The target is an EVE domain-containing protein from Bacillales.

Target sequence: MNLFIINTNKQASQRYELEMIEEQKCAAYRSTKGEIGYIQKGDKVLLYSNGSGIIARGIADGEVKMKDDIGEIDAEYYMSLNEFYEYIKAIPYNKILSIIQKADPSFAKPFSVTALKFSFPVSKEIWNEVNRFV

Starting nanobody (VHH), numbered sequentially along the chain: EVQLVESGGGLVQPGRSLTLSCAASGFTISNKIMGWYRQAPGKQRELVAAINDEATLYIDSVRGRFTISRDNAKNSIYLQMNSLRPEDTALYYCARILGIIGYTGNALYWGQGTQVTVSS

Predicted structure:
């Protein structure tokens, strides 16, 4: 079981984040769309919104799907998230960073990247902690 | 088509109570952040209360007086407003909300609003 933190890419378009929430999916676009292909069925997914933090969590169904975006064929790859949960308050940057660094003290990557991947046991520690938030 | 339809507003005297209702259609409210905003004349719309499956959130000026609730079977949320004050006078909106930071949230969908007027 892996955990992925997927950036909602709202700096590129507010529509991307809104679609991920409304359609209960994670997605990636254009040059980074292939990042979705590393997510397997049962993997844990957190959605990160720049300026807010973690806004939702879910469990990947493992089926990569594709759709057009702004006139480009198959510009979006996406995957549906089961047990989709929207946090009433976003888990802020400093809090999620602290959770990760407790599990992996060497972690130093920015949250603005399309995808961050965490393997077991770090993935389980992060998942247990984020499930304590509402 | 997504719709949020508010009801239950009216003119009441200070100290009285009202219950607002909001029926949602075009989506299910389960697992979603729903809430109430209000807009007083000449002011910006402000969050009043929010709810998800696990928790509620209130702005300080209504905490202890207002209670938000949800009924997933009726696809509806409610706002019980007790001990009403003249400063609660506003157009109250039901909303589908995304990501609350502090007491500020971004609504994805709005209802048309229901007027609450608290006056002697």
């Amino acid at each position: 079981m892996n955990l992925f933190i997927i950036n909602t890419n709202k700096q590129a378009s507010q529509r991307y984040e809104l679609e991920m929430i409304e359609e209960q999916k994670c997605a990636a676009y254009r040059s980074t769309k292939g990042e979705i292909g590393y997510i397997q069925k049962g993997d844990k997914v957190l959605l990160y919104s720049n300026g807010s933090g973690i806004i939702a969590r879910g469990i990947a169904d493992g089926e990569v799907k594709m759709k057009d975006d702004i006139g480009e064929i198959d510009a979006e790859y996406y995957m549906s998230l089961n047990e989709f949960y929207e946090y009433i308050k976003a888990i802020p940057y400093n809090k999620i960073l602290s959770i990760i660094q407790k599990a992996d003290p060497s972690f130093a990557k920015p949250f603005s990247v399309t995808a961050l991947k965490f393997s077991f046991p770090v993935s389980k520690e992060i998942w247990n902690e984020v499930n304590r938030f509402v | 088509e997504v719709q949020l339809v508010e009801s239950g507003g009216g003119l009441v005297q200070p100290g009285r109570s009202l219950t607002l209702s909001c029926a949602a259609s075009g989506f299910t409210i389960s697992n979603k952040i729903m809430g109430w905003y209000r807009q007083a004349p000449g002011k910006q719309r402000e969050l009043v209360a929010a709810i998800n499956d696990e928790a509620t959130l209130y702005i300080d000026s209504v905490r202890g007086r207002f209670t938000i609730s949800r009924d997933n079977a009726k696809n509806s949320i409610y706002l019980q407003m007790n001990s009403l004050r003249p400063e609660d006078t506003a157009l109250y909106y039901c909303a589908r909300i995304l990501g609350i930071i502090g007491y500020t949230g971004n609504a994805l969908y709005w209802g048309q609003g229901t007027q609450v007027t608290v006056s002697s």

Every structure and binding effect described here is computed rather than measured.

## Variant 1: N31Y/I33Y/R96K

In the binder's CDR1, N31 grazes target F84 and E86, while I33 rests against target E86, Y87 and I88. In CDR3, R96 forms salt bridges with target E22 and E86.

The calculation strongly disfavors the combination, so the starting design remains the parent sequence. No reliable binding geometry emerges. The tyrosines may crowd the interface, or lysine may fail to reproduce arginine's bridges, but these effects cannot be separated.

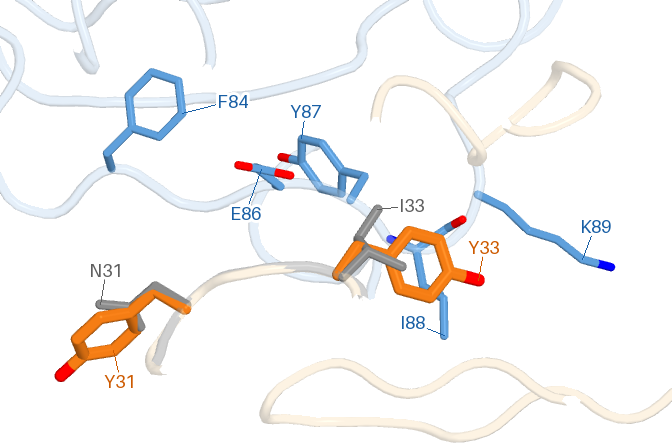
I33Y and N31Y are overlaid on the parent's pose near target F84, E86, Y87 and I88, with old side chains gray, new ones orange and target residues blue. Here and below, any dashes link polar atoms that lie close in one sampled model; some don't hold up in repeat predictions, and the text doesn't count them.

## Variant 2: I97A

Binder I97, in CDR3, makes only marginal contact with target E86.

Shortening it to alanine is predicted to be beneficial, and I97A enters the parent sequence. A97 remains just as peripheral. Binder L57 gains packing against target I88, while binder E54, L98 and I100 lose theirs against target V134, I21 and I88, respectively. These contacts do not explain the gain, although a smaller residue might let the loop settle differently.

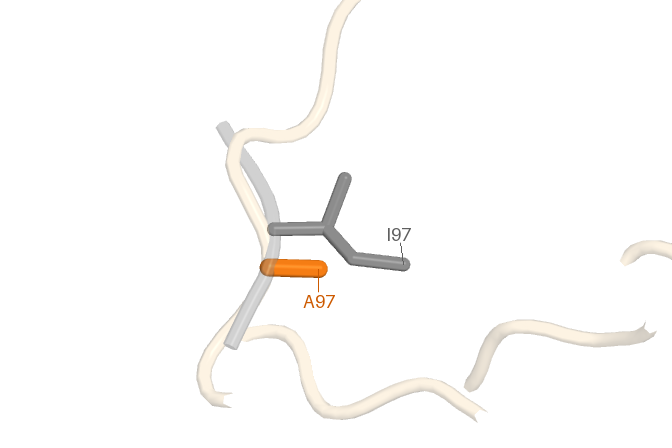
I97A is shown with no target residue near enough to draw.

## Variant 3: I51E

In CDR2, binder I51 lies just within reach of target I88.

Glutamate here is disfavored by the calculation and is not kept. E51 also scarcely meets the target. Binder I100 regains contact with target I88, but binder L57 loses both I88 and K89. Because this position usually faces the nanobody's core, a charge may disturb the support beneath CDR2.

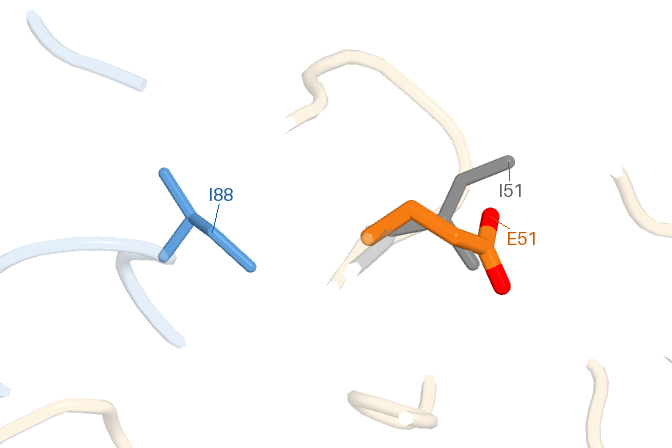
I51E is shown beside target I88.

## Variant 4: R96P/G99Y/Y109G

All three sites belong to CDR3. R96 pairs with target E86, G99 skims target Y87, I88 and A90, and Y109 hydrogen bonds to target E22.

The set is predicted to be highly deleterious and is discarded. None of the new residues holds a steady target contact, and binder L57 loses target K89. Binder L98 gains target I21, and binder Y103 gains target Q14 and L18, but this packing apparently cannot replace the lost bonds to the glutamates. Proline may also distort the loop.

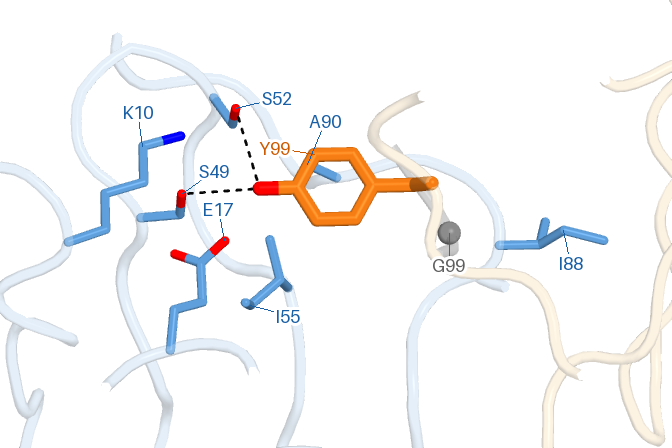
G99Y is shown with target residues including E17, S52, I55 and I88.

## Variant 5: I33L

In the parent sequence, I33 of CDR1 leans against target E86.

Leucine is predicted to be neutral, so isoleucine stays. L33 keeps that packing and adds a backbone hydrogen bond to E86 and contact with target I88, while binder L98 meets target I21. The site seems to accept either isomer, and additional contacts need not mean stronger predicted binding.

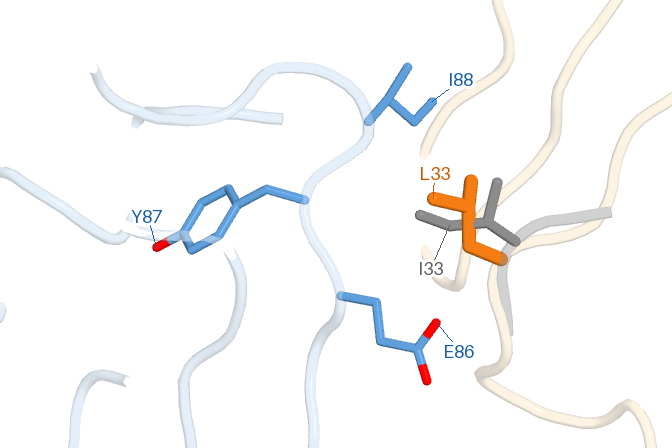
I33L is shown against target E86, Y87 and I88.

## Variant 6: G99V/I100T/T104S

Within CDR3, G99 lightly touches target Y87, I88 and A90, I100 lies against target S52, and T104 has no lasting target contact.

The calculation favors this variant, and all three substitutions join the parent sequence. V99 sits loosely by target Y87, I88 and K89, T100 packs against target I55, and S104 remains unengaged. Valine may stiffen the loop and the smaller threonine may fit more easily, but no single substitution can take the credit.

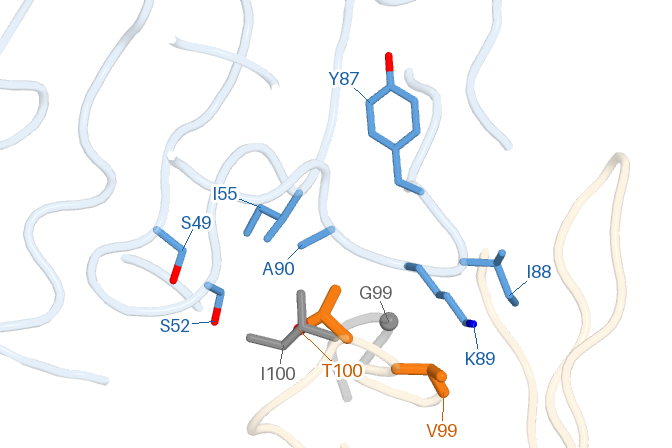
I100T and G99V are shown near target S52, I55, Y87, I88 and K89.

## Variant 7: T100W

The binder's newly installed T100, in CDR3, contacts target I55.

Tryptophan leaves predicted binding essentially unchanged and is not adopted. W100 retains I55, reaches target I21 and makes a backbone hydrogen bond to target S52. There appears to be room for a large ring, though the cost of accommodating it may cancel the extra packing.

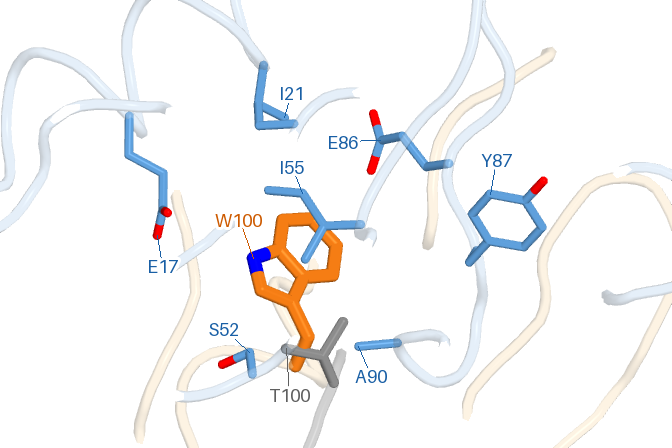
T100W is shown with target I21, S52 and I55.

## Variant 8: K32L

Binder K32, in CDR1, brushes target Q24 and E86.

This substitution is predicted to be deleterious, and lysine is retained. L32 has the same faint contacts, and binder E54 gains packing on target V134, so the contacts offer no clear cause. Lysine's positive charge may attract target E86 even without a salt bridge.

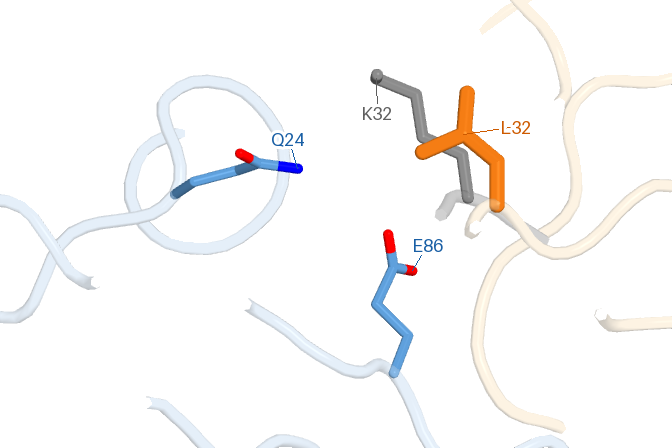
K32L is shown near target Q24 and E86.

## Variant 9: I33R/N52Y/E54L

I33 of CDR1 rests on target E86. In CDR2, N52 hydrogen bonds to target Y85 and the E86 backbone and packs against target I88, while E54 lies against target Y85.

Together the substitutions are strongly disfavored by the calculation, and none is kept. R33 gains a salt bridge with target E86, a hydrogen bond to the target Y87 backbone and packing on I88. Y52 keeps the backbone bond, but loses I88 and merely packs against Y85. L54 disengages, and binder A55 replaces L57 against target I88. A new salt bridge may be poor compensation for a disrupted CDR2 fit.

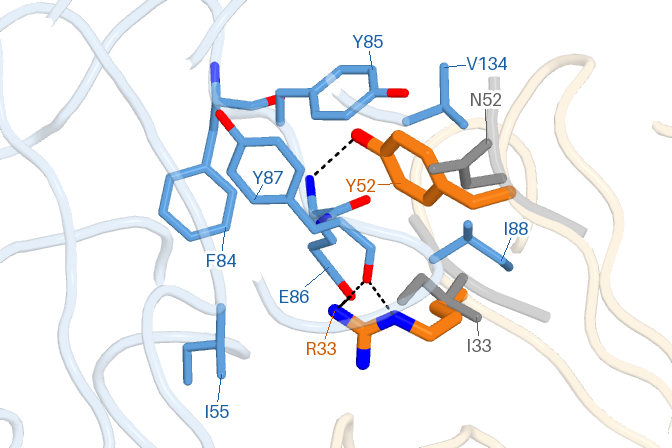
N52Y and I33R are shown along target Y85, E86, Y87 and I88.

## Variant 10: V99D

Binder V99, in CDR3, makes glancing contact with target Y87, I88 and K89.

Aspartate is predicted to be severely deleterious, so valine stays. D99 hydrogen bonds to target S52, binder T100 bonds to the target I88 backbone, and binder I101 meets target A90. The likely cost is stripping water from a carboxylate beside a largely nonpolar surface, which the new hydrogen bonds may not repay.

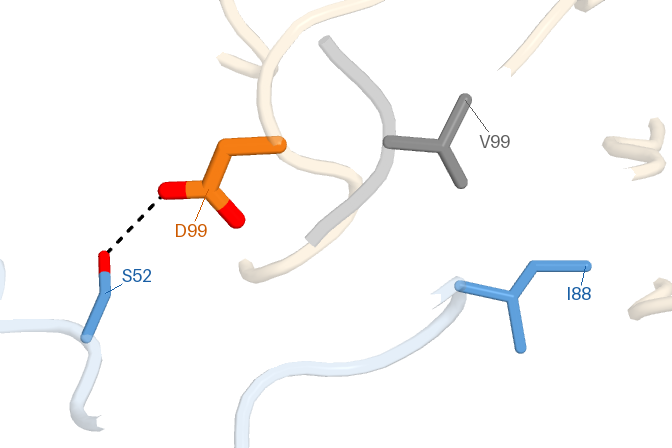
V99D is shown with target S52 and I88.

## Variant 11: D53G

D53, in the binder's CDR2, only grazes target Y85.

The calculation disfavors glycine, leaving the parent sequence unchanged. G53 has no steady target contact, and both neighbors let go of target Y85: N52 loses its hydrogen bond and E54 its packing. Glycine's flexibility probably loosens the turn that positions them.

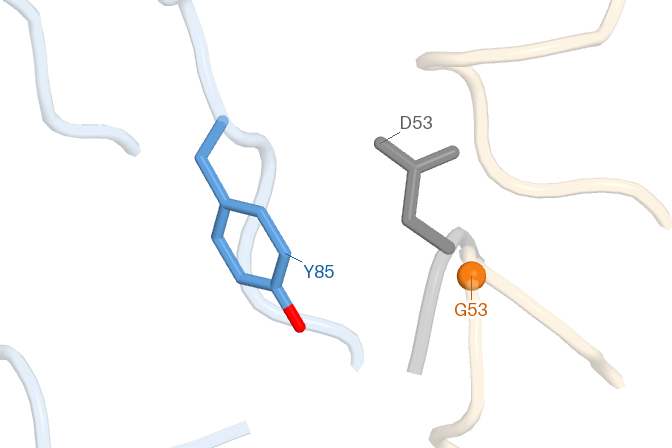
D53G is shown beside target Y85.

## Variant 12: K32E/D53E/R96S

These sites span all three CDRs. K32 lightly contacts target Q24 and E86, D53 skims target Y85, and R96 forms a salt bridge with target E86.

A large deleterious effect is predicted, and the variant is dropped. It cannot be placed on the target with confidence. Removing two positive charges and adding a negative one plausibly turns attraction to this acidic region into repulsion.

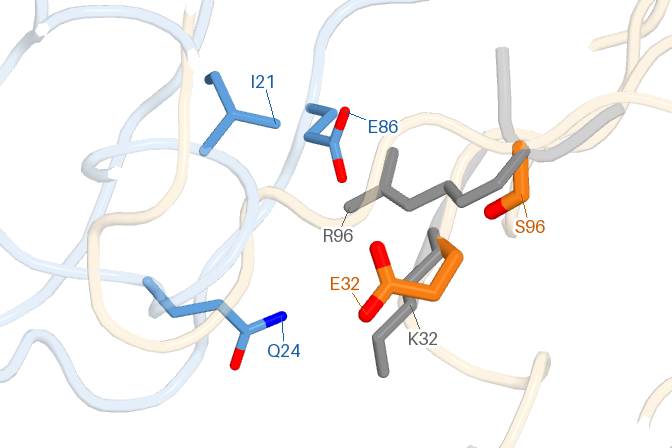
R96S and K32E are overlaid on the parent's pose near target I21, Q24 and E86.

## Variant 13: L57M

Binder L57, in CDR2, sits against target I88.

The exchange is predicted to be neutral, and leucine remains. M57 contacts the same residue, suggesting that either hydrophobic side chain can cover this spot.

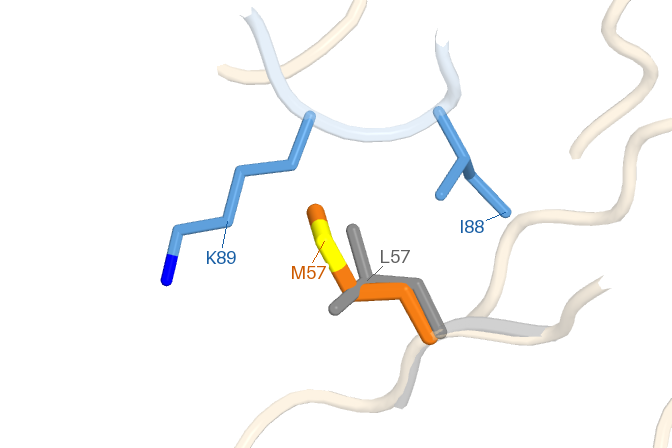
L57M is shown with target I88 and K89.

## Variant 14: E54I/R96A/Y103Q

E54 of CDR2 rests on target Y85. In CDR3, R96 pairs with target E86, while Y103 has no persistent target partner.

This combination is heavily disfavored by the calculation and is set aside. No dependable model of the complex results. Alanine cannot form the salt bridge, which makes R96A a likely contributor, though the other substitutions may share responsibility.

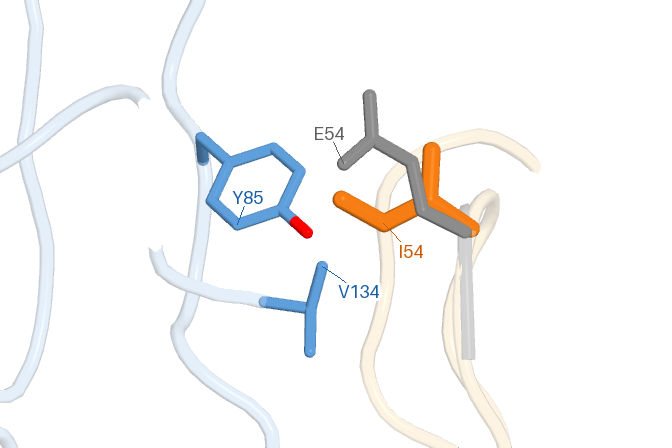
E54I is overlaid on the parent's pose beside target Y85 and V134.

## Variant 15: N52T/E54R/R96G

In CDR2, N52 bonds to target Y85 and the E86 backbone and touches I88, while E54 packs against target Y85. R96 supplies the CDR3 salt bridge to target E86.

The variant is predicted to be strongly deleterious and is not carried forward. Its position on the target is too uncertain to assign contacts. Altering both polar partners of target E86 at once may leave the binder without an anchor.

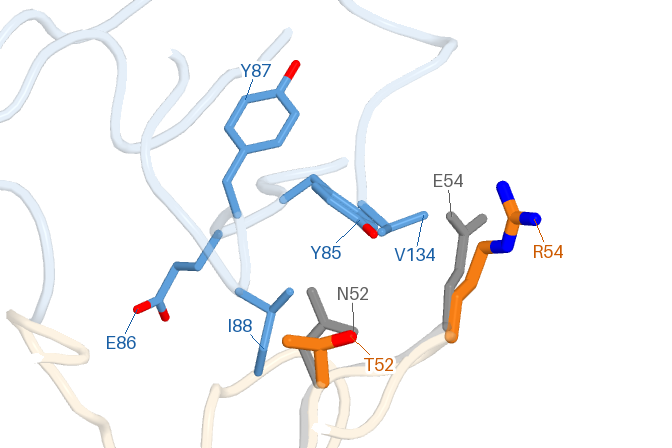
N52T and E54R are overlaid on the parent's pose near target Y85, E86, I88 and V134.

## Variant 16: G102M

G102, in the binder's CDR3, makes no consistent contact with the target.

Methionine is favored by the calculation and becomes part of the parent sequence. M102 reaches target I88, binder V99 now packs there too, and binder L98 meets target I21, although binder L108 loses target E22. The flexible, nonpolar side chain probably extends a hydrophobic cluster around I88.

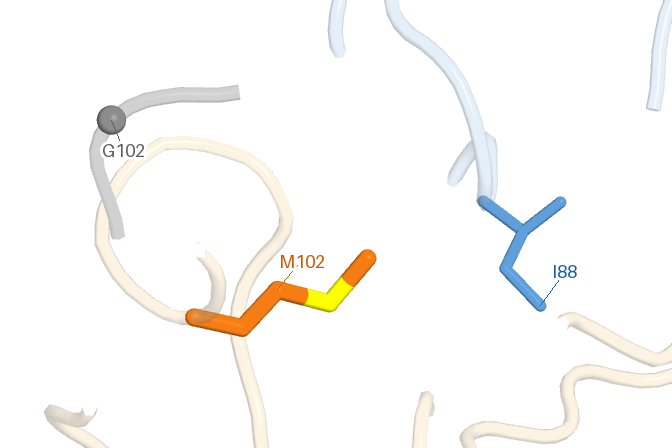
G102M is shown beside target I88, with the old binder overlaid on the new pose.

## Variant 17: D53S

Binder D53, in CDR2, still has only slight contact with target Y85.

Serine is predicted to be neutral, so aspartate is retained. S53 preserves the same light touch. Taken with D53G, this suggests that the turn depends less on a negative charge than on the backbone restraint that a side chain provides.

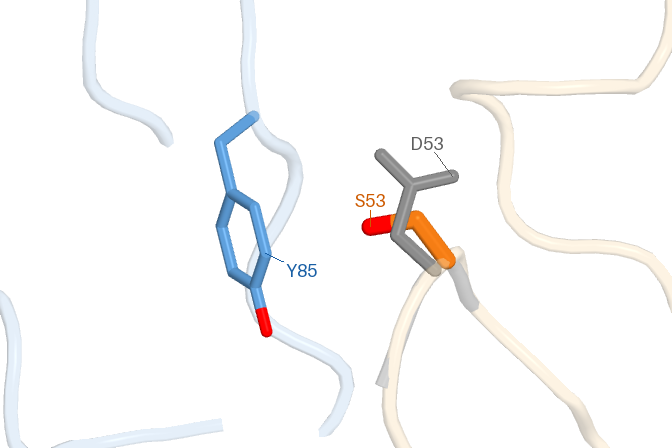
D53S is shown next to target Y85.

## What the target wants from a binder

The best design is variant 16, which carries I97A/G99V/I100T/G102M/T104S. The calculation strongly favors it over the starting nanobody and models its interface with confidence.

Final sequence: EVQLVESGGGLVQPGRSLTLSCAASGFTISNKIMGWYRQAPGKQRELVAAINDEATLYIDSVRGRFTISRDNAKNSIYLQMNSLRPEDTALYYCARALVTIMYSGNALYWGQGTQVTVSS

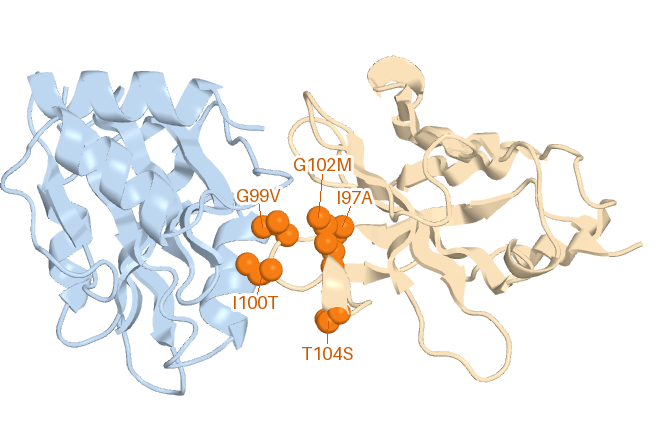
The final complex is shown with the target pale blue, the binder pale orange and side chains that differ from the start as orange spheres.

The predictions favor a polar grip on the target loop at Y85 and E86. Binder N52 supplies hydrogen bonds and R96 a salt bridge, supported by packing from I33 and E54 and a nearby positive charge at K32. Every variant lacking R96 or N52 fares far worse, although neither is ever replaced alone. Nearby, binder N31, T100 and Y109 hydrogen bond to target Q24, E17 and E22, respectively.

They also favor nonpolar cover around target I88, provided by binder A50, L57, V99 and M102, while binder L98 and L108 rest on I21 and L18 of a target helix. Alanine is preferred to isoleucine at binder position 97. Leucine at 33, serine at 53, methionine at 57 and tryptophan at 100 are tolerated without gain.

For predicted binding, the changes to avoid in the binder are a negative charge at 51 or 99, glycine at 53 and loss of the positive charges near target E86. Added contacts alone are a poor guide: the calculation appears to prefer side chains that match the local chemistry and preserve the shape of their loop.